Biochemist: The target is a PDZ domain-containing protein from Nephilidae: MSAKCIWVQLNGPPWGFRMKEEIKGDGASLVVSRVNSKGREQGLKEGDRVLSVNGQPTAEMTHADAQRVIRESSSGIELQIERYSI

The starting nanobody, numbered sequentially along its chain, is: QVQLVESGGGSVQAGGSLRLSCAASGVISNIWWKGWFRQAPGKQREFVAAIDYEDGFPYYADSVKGRFTITRDNAKNTMYLQMDSLKPEDTAVYYCNAQVIDDPDYEYDYWGQGTQVTVSS

A model of the two together, with the target as the first chain:
């Protein structure tokens, strides 16, 4: 099992994904919890761990802060995600 | 089974206002978003505005931000688009849309029949 760091460009609202805060032994992280066809076509998958939003690390944000950045965007956003695969 | 019905379209001069309504004929479960798309002749359908059904947050395309306002009345199963400061470039057929995700891999889009908005200079 390996982890990949992937950059995903989303082209504007509606964004095509949901996030949730997931609490583990090493703290809370933001995880892509649901993706519709738009989000999948742009490269997101459920389970992706969101590392940054528009270059700002999520470790420096709350879930509400990350949602606010996305909500306030009317053009594309860039996510950096971590994905585990076999 | 569920139908979306738009109303409120029409003709107006530049700078004018129109209010579109979208009523659903029945209960729609598992809504991801409801919103408006538009299509001018010879162009691709484009996003206008939507409400995210998780938190009620409205989203707008750059071209309409600050001029259009989307709202909803969940008790009446109706969505509205207030269009102010209309420009000739807003001329299009406006479609009400609801996206539903009913099961992990099943996604449905409901579309209205469309309502014509014409803005003359």
């Amino acid at each position: 099992m390996s982890a990949k760091c992937i950059w995903v460009q989303l082209n504007g609202p509606p964004w095509g994904f949901r996030m949730k805060e997931e609490i583990k032994g090493d703290g809370a992280s933001l995880v892509v919890s649901r993706v519709n066809s738009k989000g999948r076509e742009q490269g997101l998958k459920e389970g992706d761990r969101v590392l940054s939003v528009n270059g700002q690390p999520t470790a420096e944000m709350t879930h509400a802060d990350a949602q606010r950045v996305i909500r306030e965007s009317s053009s594309g956003i860039e996510l950096q995600i971590e994905r585990y695969s076999i | 089974q569920v139908q979306l019905v738009e109303s409120g379209g029409g003709s107006v001069q530049a700078g004018g206002s129109l209010r579109l309504s979208c009523a659903a004929s029945g209960v729609i479960s598992n809504i991801w978003w409801k919103g408006w798309f538009r299509q001018a002749p010879g162009k691709q359908r484009e996003f206008v505005a939507a409400i995210d059904y998780e938190d009620g947050f409205p989203y707008y395309a750059d071209s309409v931000k600050g001029r259009f306002t989307i709202t909803r009345d969940n008790a009446k199963n109706t969505m509205y688009l207030q269009m102010d400061s209309l420009k000739p470039e807003d001329t299009a057929v406006y479609y009400c849309n609801a996206q539903v995700i009913d099961d992990p891999d099943y996604e449905y889009d409901y579309w209205g029949q469309g309502t014509q908005v014409t803005v003359s200079s």

Structural biologist: Every structure here, and every gain, loss or tie, is computed rather than measured.

Biochemist: The first trial changes the binder's CDR2: D to L at position 52 and F to W at position 57. D52 forms a salt bridge with target R18, and F57 rests against target R71. Is the result a better or a worse binder?

Structural biologist: A worse one, by prediction. L52 meets target P14 instead, while W57 stays against R71. Losing the charge pair may contribute, but the two changes cannot be separated. The starting design remains the incumbent.

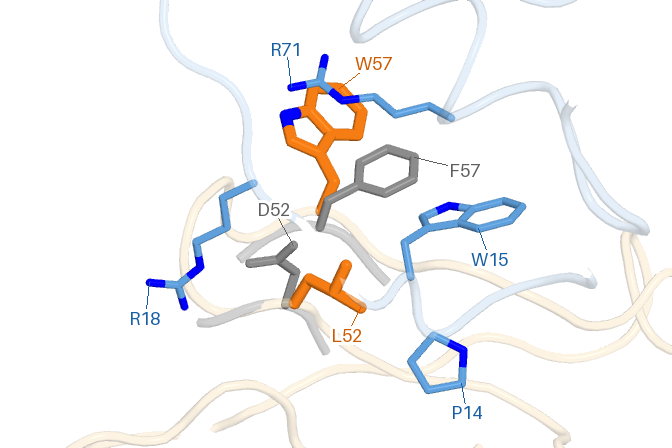
D to L at 52 and F to W at 57 near target P14, R18 and R71, with old side chains gray, new ones orange and target residues blue. Each close-up shows one of several predicted models, with close polar atoms joined by dashes; only those that persist from model to model count as bonds in the text.

Biochemist: Next come E to M at position 54 and D to Y at position 55, whose acids pair with target R18 and R71, respectively. This would impair recognition: true or false?

Structural biologist: True, predicted recognition suffers severely. The variant cannot be placed reliably on the target, so its contacts are unknown. Removing two arginine partners at once is a plausible cause.

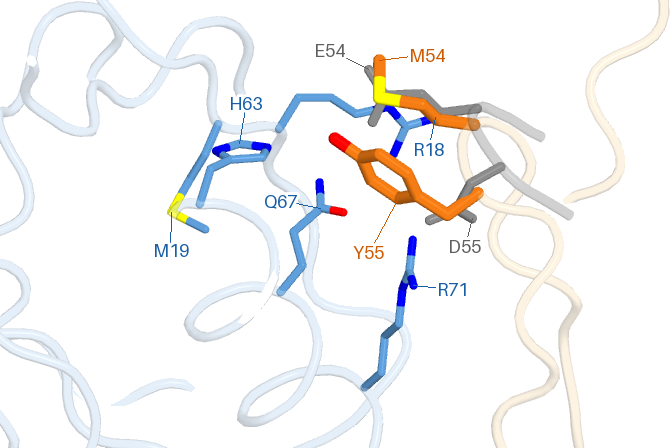
E to M at 54 and D to Y at 55, overlaid on the earlier pose near target R18 and R71.

Biochemist: In CDR3, E107 lies against target S37, hydrogen bonding to its side chain and backbone. In which direction does E to G at position 107 push binding?

Structural biologist: Downward, in the model. Glycine only grazes target S37 and R40, and the binder shifts position, suggesting that the carboxylate helps anchor it.

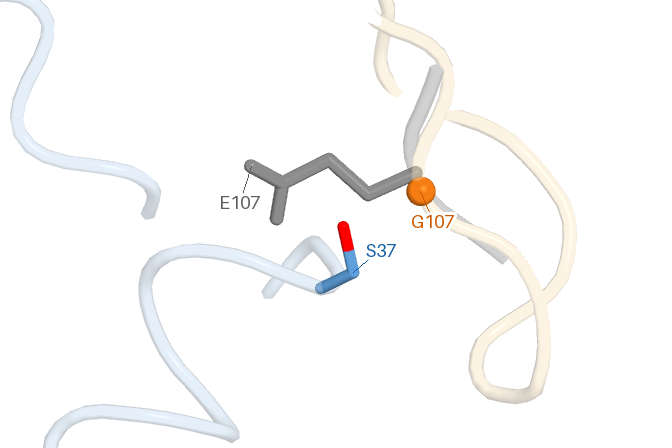
E to G at 107 beside target S37, with the old binder overlaid on the new pose.

Biochemist: Take D to Y at position 52 with Y to F at position 53. D52 pairs with target R18, which Y53 only brushes. Should binding rise or fall against the incumbent?

Structural biologist: It is expected to fall. Y52 hydrogen bonds to the backbone of target F17, and F53 still brushes R18. The salt bridge goes, as does binder W32's backbone hydrogen bond to R18. Perhaps the ring at 52 crowds this spot, though neither change is isolated.

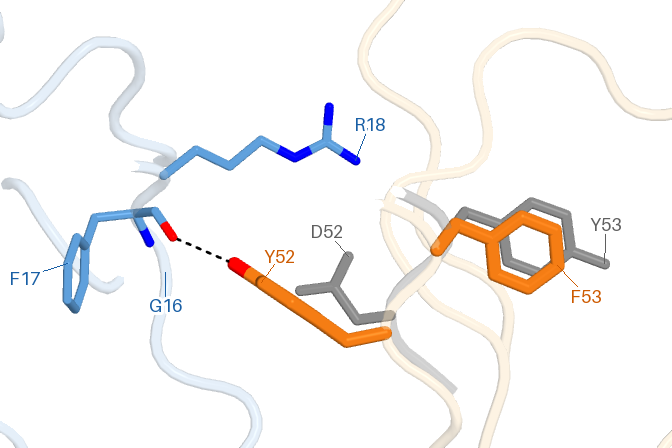
D to Y at 52 and Y to F at 53 near target G16, F17 and R18.

Biochemist: Binder Y59 nestles against target P13, W15 and R71. Would Y to F at position 59 disrupt binding?

Structural biologist: No, predicted binding looks undisturbed. Phenylalanine touches the same residues, so the hydroxyl seems dispensable. Ties are not carried forward, so tyrosine stays.

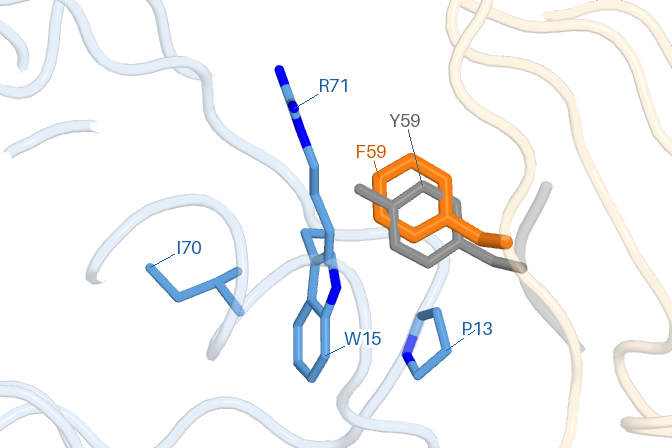
Y to F at 59 among target P13, W15, I70 and R71.

Biochemist: I101 in CDR3 leans on target N36. What is the net effect of I to F at position 101?

Structural biologist: Essentially none is predicted. F101 spreads across target R34, V35 and N36 and makes a backbone hydrogen bond to R34. The contacts don't explain why this brings no gain.

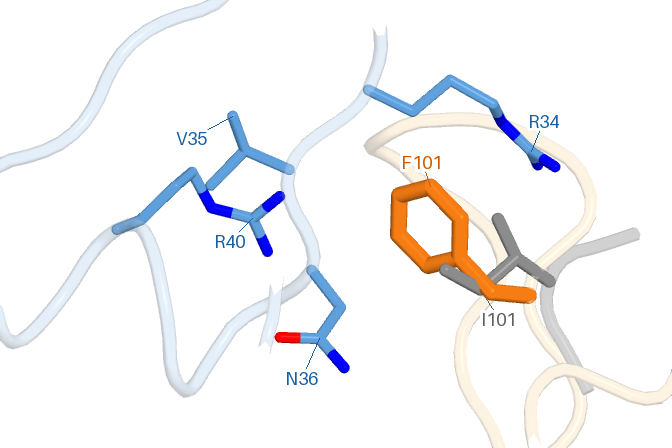
I to F at 101 beside target R34, V35 and N36.

Biochemist: Does D to Q at position 52, replacing a charged partner of target R18, make a better or a worse binder?

Structural biologist: Neither; it is modelled as comparable. Q52 contacts target P14 and W15, and both it and binder W32 gain hydrogen bonds to W15's backbone. These may offset losing the salt bridge and W32's backbone bond to R18.

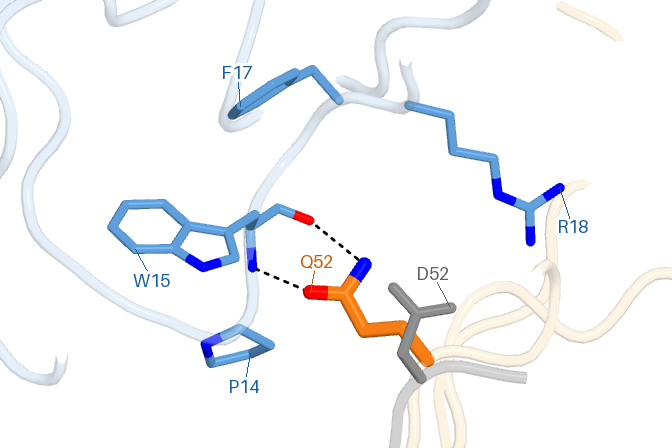
D to Q at 52 near target P14, W15 and R18.

Biochemist: Now Q to N at position 99 with D to E at position 105, both in CDR3. Q99 hydrogen bonds to target N36, while D105 has no lasting contact. Is it true that recognition would suffer?

Structural biologist: Not true; it is predicted to improve, and this becomes the incumbent. N99 keeps the bond, and E105 remains unengaged. Binder W33 now reaches target N36 and K38, and binder E107 meets N36. The shorter amide may draw the surfaces together, but neither change can take sole credit.

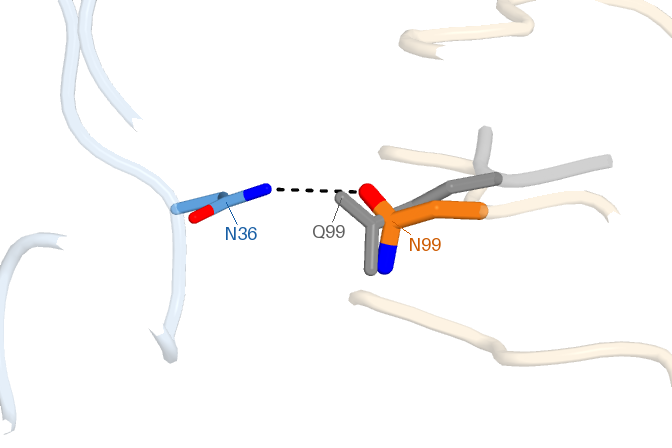
Q to N at 99 beside target N36.

Biochemist: In this incumbent, E107 touches target N36 and S37, hydrogen bonds to S37 and forms a salt bridge with target R40. Which way does E to D at position 107 move binding?

Structural biologist: Upward, by prediction, so this change is carried forward too. D107 keeps all those interactions, while binder I101 gains target R34 and binder W33 leaves N36. A shorter acid might hold the same partners with less flexibility to lose, though the contacts don't settle it.

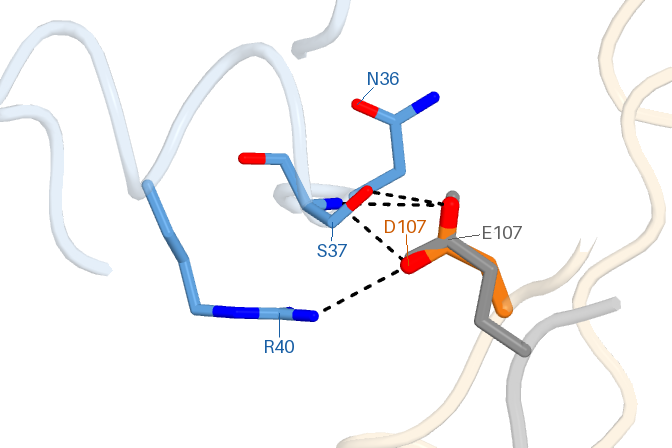
E to D at 107 beside target N36, S37 and R40.

Biochemist: D102 in CDR3 has no consistent partner on the target. Would D to T at position 102 be expected to raise or lower binding?

Structural biologist: Neither; computed binding stays level. Threonine finds no partner either, which probably explains the indifference.

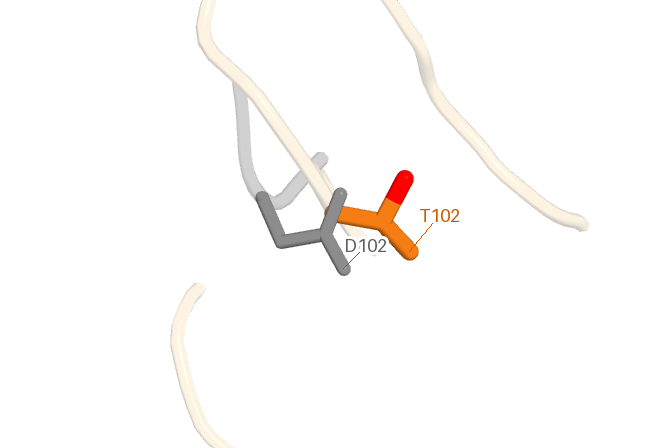
D to T at 102, with no target residue close enough to draw.

Biochemist: Would D to E at position 52, lengthening the acid that pairs with target R18, disrupt binding?

Structural biologist: Yes, modelled binding weakens. The salt bridge survives, but binder W33 loses target K38 and binder I101 loses target R34. Since the similarly sized glutamine is tolerated in the starting design, neither charge nor length alone explains this; the geometry of the pairing may matter.

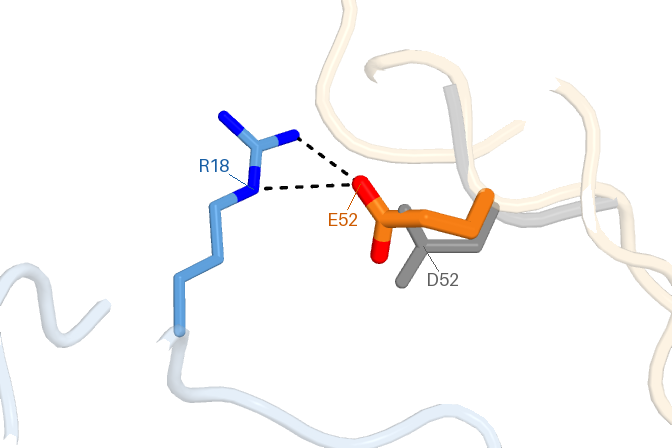
D to E at 52 beside target R18.

Biochemist: Binder E54 lies along target R18 and pairs with its charge. What is the net effect of E to W at position 54?

Structural biologist: A predicted net loss. Tryptophan lies against target R18 and R34 but cannot form the salt bridge. Binder I101 loses R34, while binder W33 regains target N36. Aromatic surface seems a poor substitute for negative charge here.

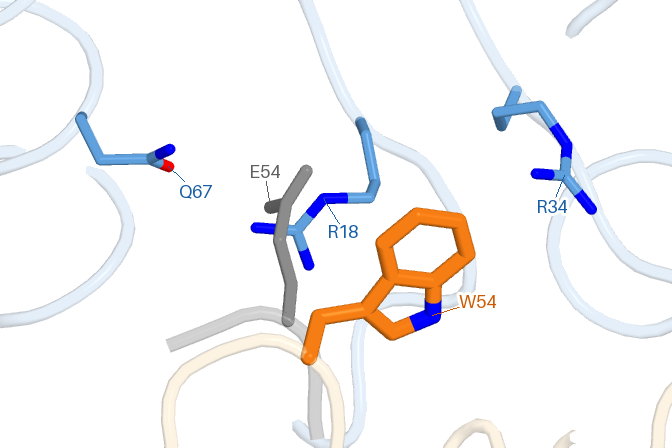
E to W at 54 near target R18, R34 and Q67.

Biochemist: W32 in CDR1 covers target G16 through R18 and R34 through N36, with backbone-mediated hydrogen bonds to target W15 and R18. Is the binder better or worse with W to L at position 32?

Structural biologist: Far worse, the prediction says. Leucine keeps G16 through R18, N36 and the R18 bond, but loses R34, V35 and the W15 bond. Binder W33 also loses target K38. New links from binder I31 to target R18 and binder D52 to target R71 don't compensate. Leucine is probably too small to span both strands, and it lacks the indole's hydrogen bond donor.

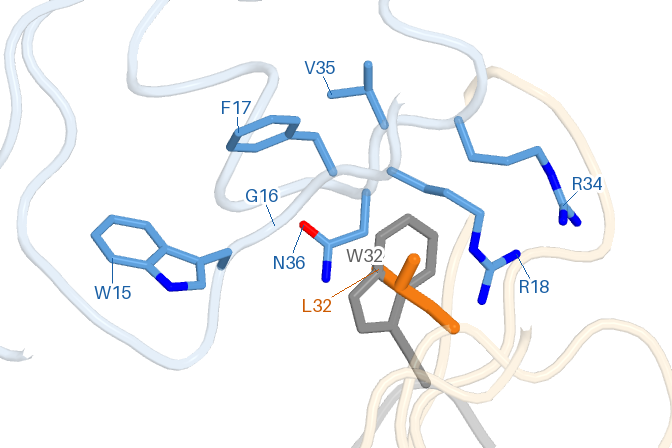
W to L at 32 among target W15 through R18 and R34 through N36.

Biochemist: E to D at position 54 shortens an acid paired with target R18. Suppose I say it impairs recognition. True?

Structural biologist: Not true; predicted recognition holds steady. Aspartate keeps both the contact and the salt bridge, so charge appears to matter more than length here.

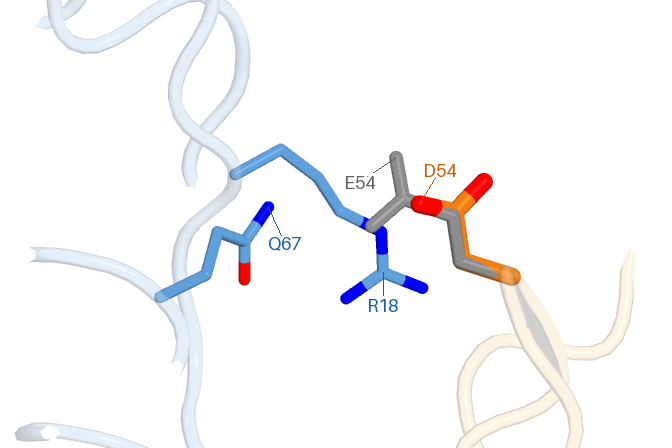
E to D at 54 near target R18 and Q67.

Biochemist: Binder D55 forms a salt bridge with target R71. Where does D to E at position 55 send binding?

Structural biologist: Downward, as computed. The bridge persists, but binder I101 loses target R34. Accommodating the longer acid may nudge the binder, though that is uncertain.

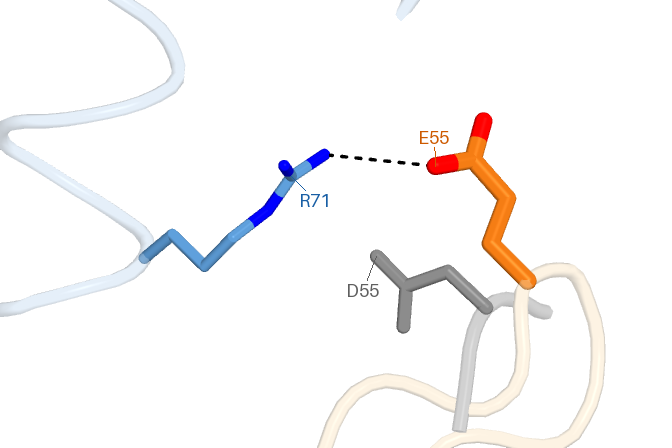
D to E at 55 beside target R71.

Biochemist: Consider D to S at position 55 with P to S at position 104. D55 pairs with target R71, and P104 in CDR3 skims target V35, R40 and E46. Would these raise or lower binding?

Structural biologist: Lower it, according to the model. Neither serine holds a contact, binder W33 loses target K38, and binder E105 comes near the like-charged target E46. The lost bridge, a looser loop or repulsion could each contribute.

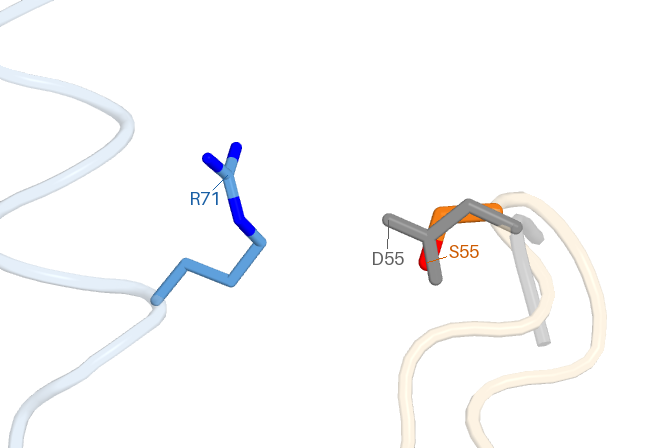
D to S at 55 near target R71.

Biochemist: The incumbent's I101 rests on target R34. Would I to L at position 101 disrupt binding?

Structural biologist: No, it is expected to stay much the same. Leucine only lightly touches target R34 and N36. Together with phenylalanine's result, that suggests a position tolerant of different hydrophobic shapes.

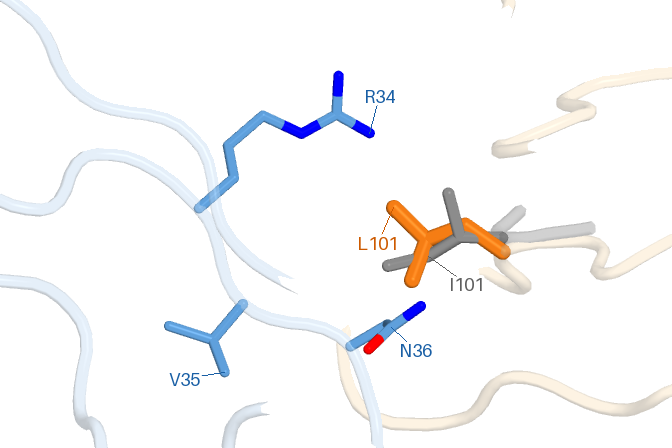
I to L at 101 near target R34, V35 and N36.

Biochemist: Which design is best overall?

Structural biologist: The one carrying Q to N at position 99, D to E at position 105 and E to D at position 107. It is predicted to bind far better than the start, with a confidently modelled interface: QVQLVESGGGSVQAGGSLRLSCAASGVISNIWWKGWFRQAPGKQREFVAAIDYEDGFPYYADSVKGRFTITRDNAKNTMYLQMDSLKPEDTAVYYCNANVIDDPEYDYDYWGQGTQVTVSS

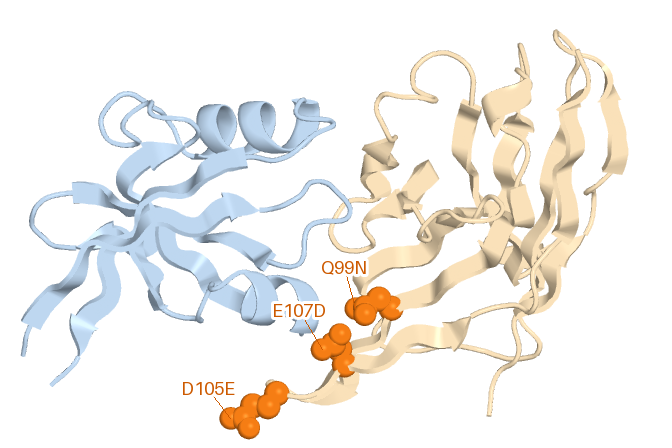
The whole final complex, with the target pale blue, the binder pale orange and side chains that differ from the start as orange spheres.

Biochemist: So what does this target want from a binder?

Structural biologist: The predictions favor tryptophan at binder position 32, spanning the target's strands, with acids facing the surrounding arginines. Either acid serves at 54 for target R18, while aspartate is preferred at 55 for target R71 and at 107 for target S37 and R40. Position 52 suits aspartate and, at least in the starting design, glutamine. Asparagine at 99, facing target N36, is favored in company with glutamate at 105. Tyrosine or phenylalanine serves at 59, and 101 and 102 allow some latitude.

They argue against shrinking 32 to leucine, removing the acids at 54, 55 or 107, and lengthening aspartate to glutamate at 52 or 55. Leucine and tyrosine at 52 also look unpromising, though each appears only alongside another change.